# Side-chain swaps in a minibinder against a phosphopantetheine-binding protein

The target, a phosphopantetheine-binding protein from Bacillota: MEEKIVRVIKENISRPVSLDKESSLAANGIDSIEFITIVIALEEEFDIKFGDMQLVYSNYKTLGQLLSTVQQVIEEKNN

The starting binder, 93 residues long: SPPLQYGKAVAMNILYFAVRTKKTGFESFDIEKLKRKIENLDEVEKEFPDDEEYQKFMKELKKLGKEALERIKEKGAEKGLEEFMEDLKNLLN

The predicted pose of the binder on its target:
Amino acid sequence: MEEKIVRVIKENISRPVSLDKESSLAANGIDSIEFITIVIALEEEFDIKFGDMQLVYSNYKTLGQLLSTVQQVIEEKNN
Amino acid sequence: SPPLQYGKAVAMNILYFAVRTKKTGFESFDIEKLKRKIENLDEVEKEFPDDEEYQKFMKELKKLGKEALERIKEKGAEKGLEEFMEDLKNLLN
């Protein structure tokens, strides 16, 4: 599951560098435009919908927090 | 600051609309939908009238939205929306 999420993220950023879950989105090369692009790609890949407050770029202190949110949204859909 | 986070969610929703339009293709651009989102900012601004940080953020967002509508009229949807997305990114950084 996480590997599939990471694959979608990597496909939607301009720099194909290794991602670090403990670093911020900005440190991983993800600005707010790329973040929204990633969100849209994830919504399409997993047939999910982010809530309005889940779209707030600055609320994700690390890439790991974003990955956890995506997993939660997917799990909530399956239940 | 909960009011500021709410304002950021509003701005992200508008950015979402712009990015989705780009992904779908600018020929699908619904200018009336964008216009309504920008006009609705007048009411959204009133949600937290005494929060200075929120008011400052919302005034800047409104300014960017109005500029975007003018640029779209002058330069077309592609250039106008691209400039708007960059302005929103700088606001949200």

The target site is mostly helical, with a hydrophobic patch (I33, F35, I36, I40, L55) bordered by acidic D31, E43 and E44. The binder lays helix 1 across it and reaches D31 from helix 4.

All structures and binding effects here are computed, not measured. Each trial alters the template, the best design so far. Swaps always name binder residues.

## Trial 1: L15Q

Binder L15, in helix 1, rests against target S32, I33 and I36. The predicted consequence of L15Q for complex formation is a loss. Glutamine only grazes those residues, and binder K8 loses its hydrogen bond to target S58. A polar amide probably covers the isoleucines less well than leucine.

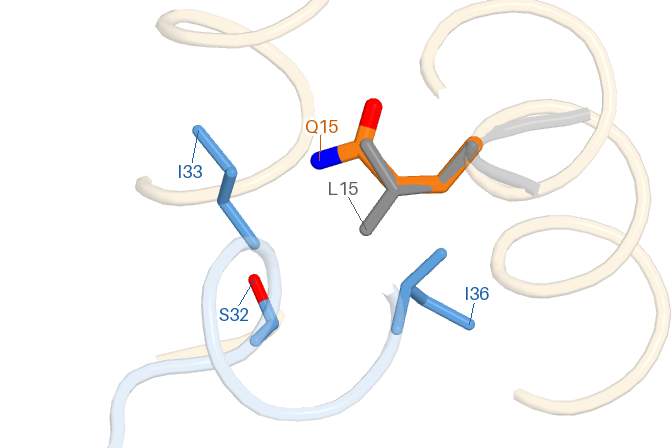
L15Q beside target S32, I33 and I36, with the old side chain gray, the new one orange and target residues blue. Dashes in these pictures mark polar contacts in a single prediction; the text counts only contacts that most of the models share.

## Trial 2: R20K

Binder R20, in helix 1, touches target I40 and forms a salt bridge with E44. With R20K, the modelled hold on the target is tighter. Lysine keeps the I40 contact but gives up the bridge, so the contacts do not explain the gain. R20K enters the template.

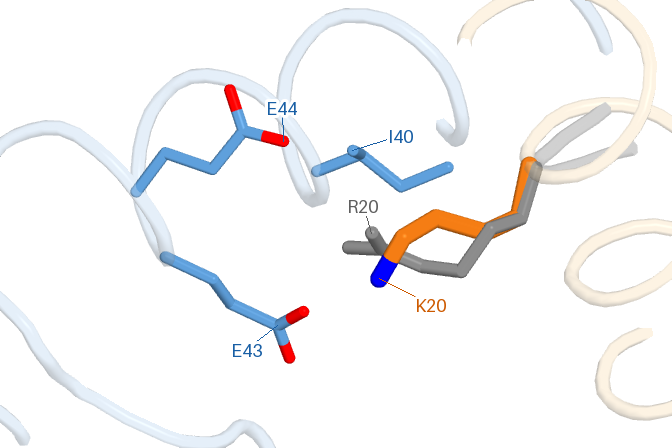
R20K with target I40, E43 and E44.

## Trial 3: Y16K

Binder Y16, in helix 1, lies against target I36, I40, E43 and L55, and hydrogen-bonds to E43. Predicted binding with Y16K holds about level. Lysine still meets I36 and I40 and forms a salt bridge with E43. That bridge and new hydrogen bonds, from binder Q5 to target N59 and binder N13 to target D52, may offset the missing ring. The template keeps tyrosine.

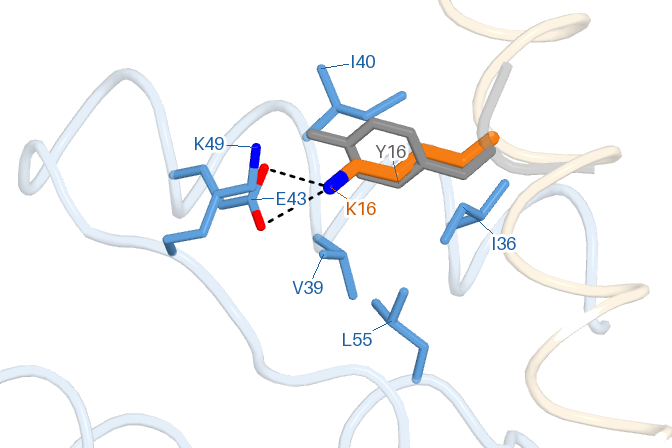
Y16K with target I36, V39, I40, E43, K49 and L55.

## Trial 4: Q5N

Binder Q5, early in helix 1, brushes target M53, V56, S58 and N59. Q5N brings a computed gain in complex formation. Asparagine hydrogen-bonds to N59, perhaps because its shorter chain positions the amide better. Q5N is carried forward.

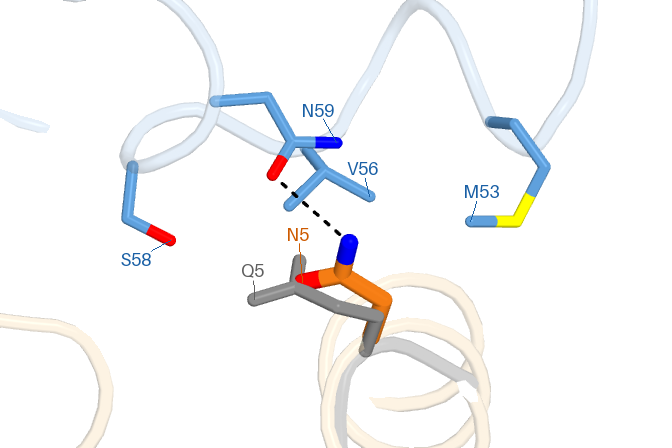
Q5N with target M53, V56, S58 and N59.

## Trial 5: V19N

Binder V19, in helix 1, sits against target I36, T37 and I40. After V19N, the predicted grip is much looser. Asparagine stays against both isoleucines and hydrogen-bonds to T37. That bond probably cannot repay the cost of taking an amide out of water into hydrophobic surroundings.

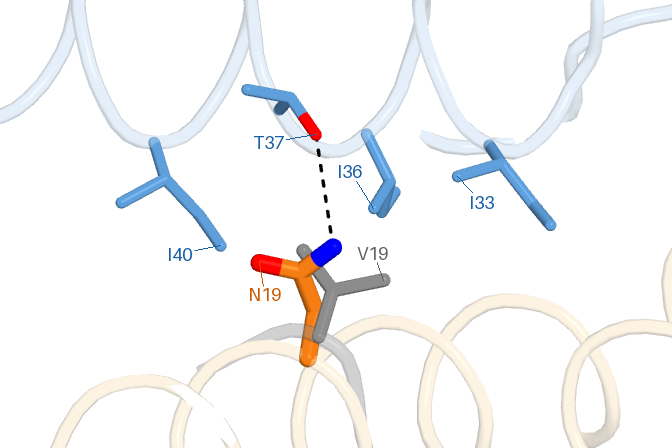
V19N with target I33, I36, T37 and I40.

## Trial 6: N90D

Binder N90, in helix 4, has no lasting contact with the target. Binding with N90D is expected to stay about the same. Aspartate also stays clear, although binder N93 gains a hydrogen bond to target S32. The swap is not kept.

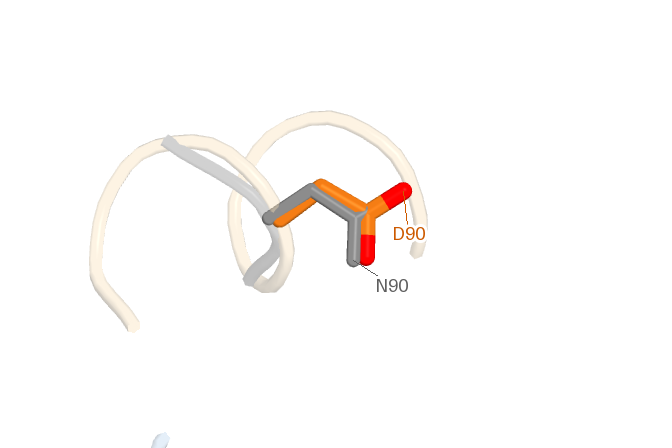
N90D, with no target residue near enough to draw.

## Trial 7: I31E

Binder I31 lies in helix 2, off the interface. I31E makes essentially no difference to predicted complex formation. Glutamate does not engage the target either, which likely explains the result. The template is unchanged.

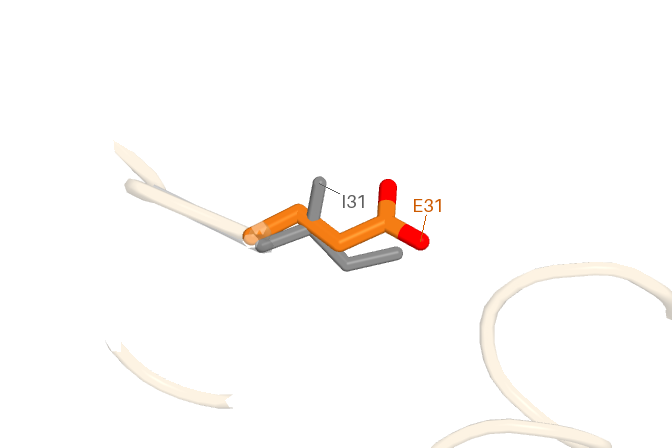
I31E, with no target residue within drawing range.

## Trial 8: Y16M, V19T and M85P

Binder Y16 and V19 share target I36 and I40, while M85, in helix 4, skims target I33. With all three swapped, the computed hold is far looser. The binder has no reliable placement, so new contacts cannot be read. Proline may disrupt helix 4 while the other swaps weaken hydrophobic packing, but their effects cannot be separated.

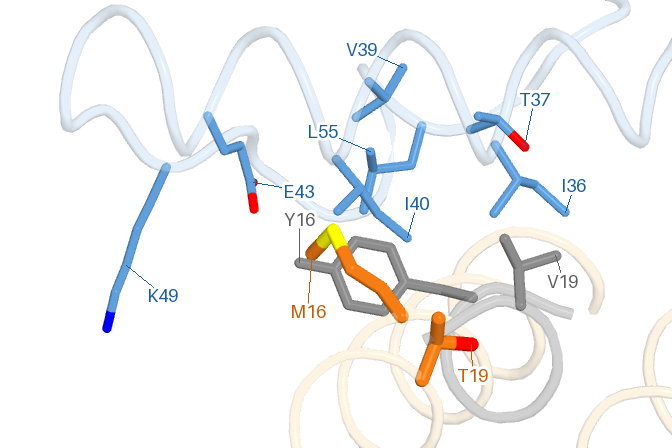
Y16M and V19T with target I36, T37, V39, I40, E43, K49 and L55.

## Trial 9: A9I

Binder A9, in helix 1, touches target M53. Modelled binding with A9I worsens. Isoleucine meets target D52 and V56 instead. Binder N13 gains a hydrogen bond to D52, but binder N5 loses its bond to target N59. The added bulk may nudge this end of the helix out of position.

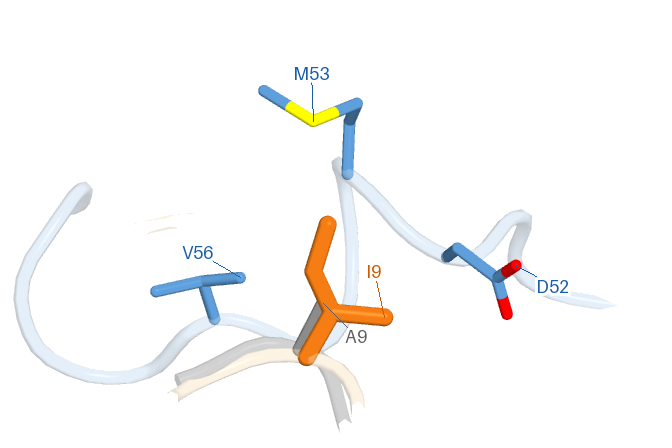
A9I with target D52, M53 and V56.

## Trial 10: T24I, K33E and N93D

Binder T24 (helix 1) and K33 (helix 2) make no consistent target contact, and the terminal N93 grazes target Y57. Together, the swaps give a predicted gain in complex formation.

Binder I24 and E33 remain off the interface. D93 hydrogen-bonds to the side chain and backbone of target S32, despite the nearby negative charge of target D31. These bonds are a plausible cause, but no swap is tested alone. All three join the template.

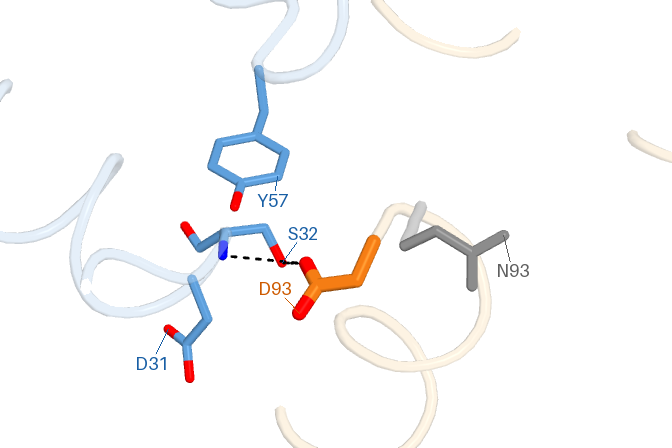
N93D with target D31, S32 and Y57.

## Trial 11: K89P

Binder K89, in helix 4, lies against target D31 and I33 and forms a salt bridge with D31. K89P leaves the expected hold much looser. Proline retains only the I33 contact, and binder V19 parts from target T37. Both the missing charge and the helix distortion typical of proline could contribute.

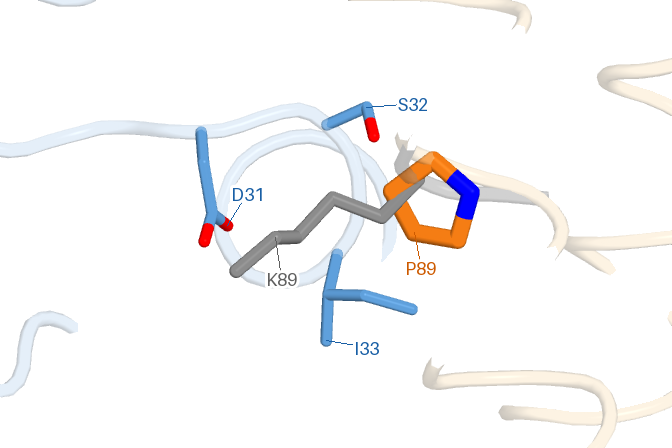
K89P with target D31, S32 and I33.

## Trial 12: N5H, K20S and K89L

Binder N5 bonds to target N59, K20 touches target I40, and K89 pairs with target D31. Predicted binding with these swaps worsens sharply.

Histidine keeps the N59 bond and adds contact with target M53 and V56, but binder K8 loses target V56 and S58. Serine scarcely reaches I40, and leucine meets target D31, S32 and I33 without a salt bridge. Removing two positive charges opposite an acidic surface may contribute, though no single swap can be blamed.

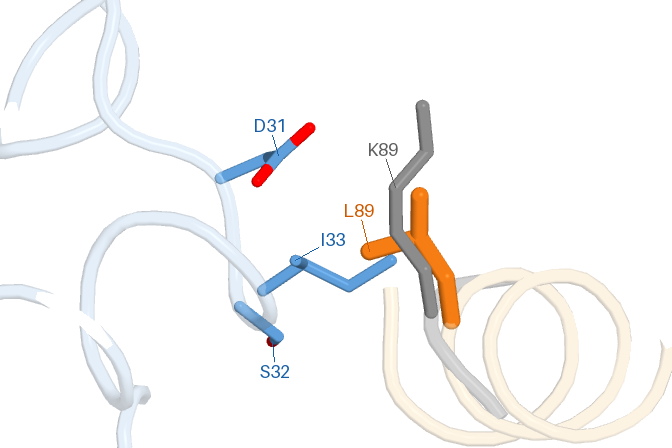
K89L with target D31, S32 and I33.

## Trial 13: Y16L, K89N and L92Q

Binder Y16 and K89 engage target E43 and D31 respectively, and L92, in helix 4, brushes target S32 and Y57. The computed consequence for complex formation is a loss.

Leucine keeps target I36 and I40 but not E43 or L55. Binder Q92 rests against S32, and N89 hydrogen-bonds to it, while D93 loses its own S32 bonds. The new bonds may merely replace old ones, leaving the lost pairings with E43 and D31 uncompensated.

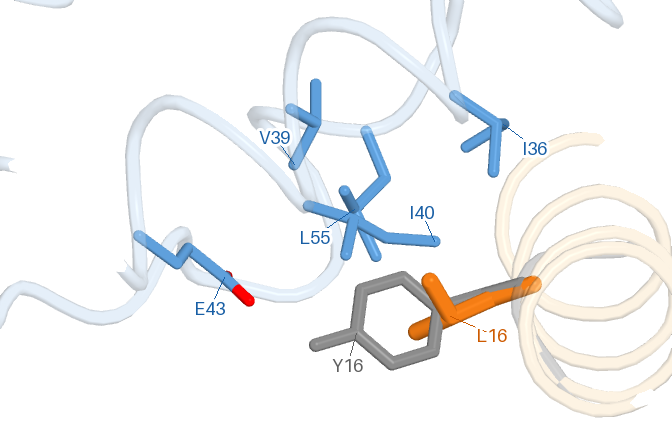
Y16L with target I36, V39, I40, E43 and L55.

## Trial 14: N5I, Y16W and K20E

Binder N5 and Y16 hydrogen-bond to target N59 and E43 respectively, and K20 leans on target I40. With these swaps, the modelled grip is far looser.

Tryptophan extends the packing to target V39, but both hydrogen bonds disappear. Glutamate hardly touches I40 and brings negative charge toward the target's E43 and E44 edge. Any of these changes could be responsible.

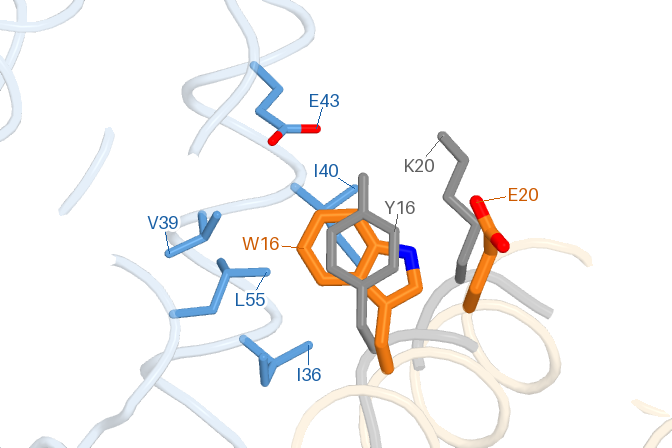
Y16W and K20E with target I36, V39, I40, E43 and L55.

## Trial 15: V19P

Binder V19 covers target I36, T37 and I40. Binding with V19P is predicted to worsen greatly. Proline keeps only I40. Binder L15 also loses target S32 and I33, and binder K23 shifts from I40 toward target E44. Lacking a backbone NH, proline probably bends helix 1 and unsettles its neighbors.

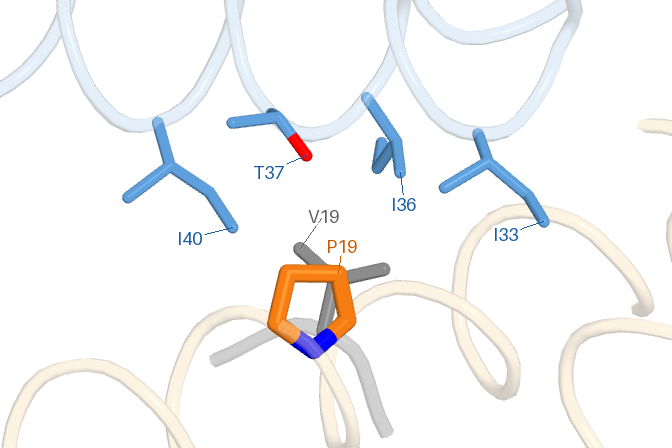
V19P with target I33, I36, T37 and I40.

## Trial 16: N13S

Binder N13, in helix 1, lightly touches target D52 and L55. N13S makes no clear difference to computed complex formation. Serine has no persistent target contact, suggesting that asparagine contributes little here. N13 stays in the template.

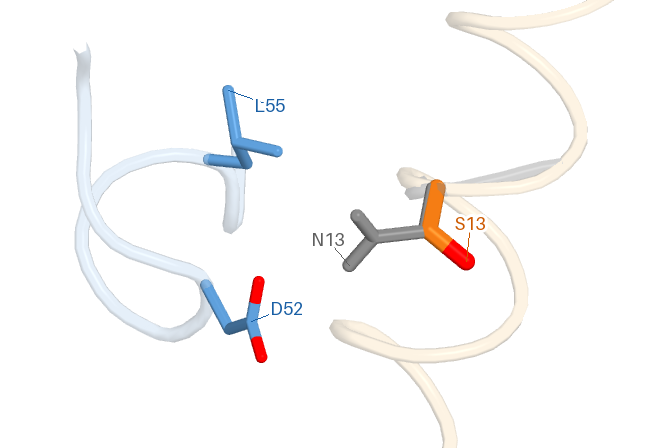
N13S with target D52 and L55.

## Trial 17: K20W

Binder K20 rests on target I40. With K20W, the predicted hold is neither tighter nor looser. Tryptophan also contacts I40, suggesting that this position can do without a positive charge. The template keeps lysine.

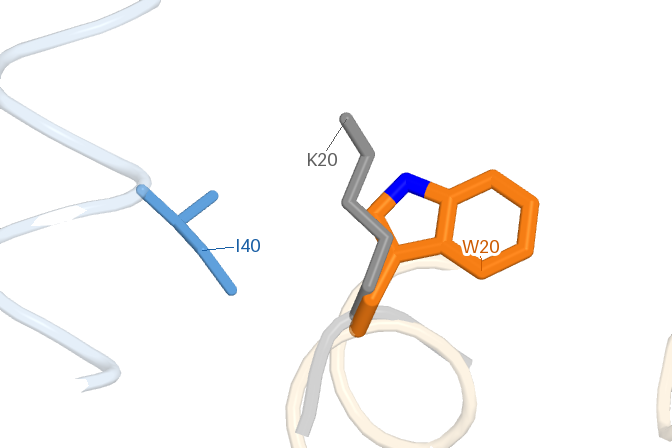
K20W with target I40.

## Trial 18: N5L, M12F and K89R

Binder N5 bonds to target N59, and K89 to target D31. M12, in helix 1, nestles among target F35, I36, L55 and Y57. Expected binding with the three swaps worsens.

Arginine preserves the D31 salt bridge, but leucine trades the N59 bond for contact with target M53. Phenylalanine loses F35 while gaining target S32 and V56. Binder K8 lets go of V56 and S58, and binder L15 of target I33. The rigid ring may fit less well than flexible methionine, although it is not tested alone.

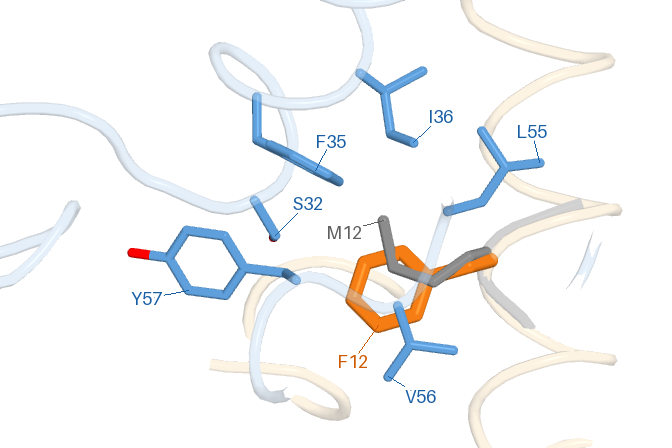
M12F with target S32, F35, I36, L55, V56 and Y57.

## The final design

The best design is the template from trial 10, carrying Q5N, R20K, T24I, K33E and N93D. Its interface is confidently modelled, and its predicted binding is far better than that of the starting binder.

Final sequence: SPPLNYGKAVAMNILYFAVKTKKIGFESFDIEELKRKIENLDEVEKEFPDDEEYQKFMKELKKLGKEALERIKEKGAEKGLEEFMEDLKNLLD

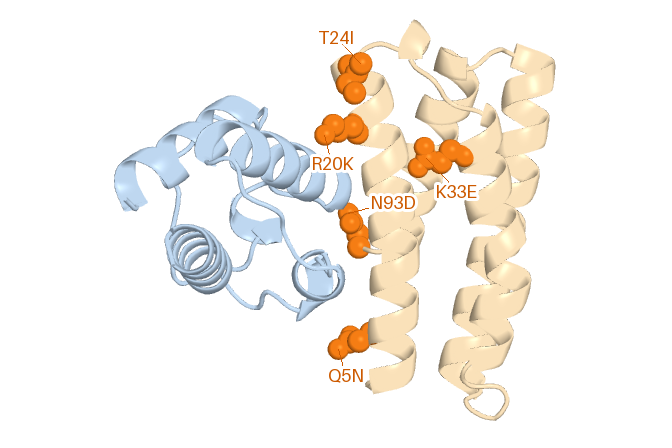
The final complex, with the target pale blue, the binder pale orange and side chains that differ from the start as orange spheres.

## What this target wants

The predictions favor an unbroken helix 1 that presents binder M12, L15, Y16 and V19 to the target's hydrophobic patch. The evidence for nonpolar side chains is clearest at positions 15 and 19. Position 16 accepts tyrosine or lysine, both able to cover target I36 and I40 while bonding to E43. Position 20 does equally well with lysine or tryptophan against I40, and lysine outperforms arginine.

Around the rim, the favored design pairs binder N5 with target N59, K8 with target S58, K23 with target E44, K89 with target D31, and D93 with target S32. Of these, only N5 is shown to help by a single swap.

The predictions disfavor polar amides at binder positions 15 and 19, a bulky isoleucine at 9, and proline within the contacting helices. An extra hydrogen bond or a larger side chain is no guarantee of improvement when existing contacts are disturbed.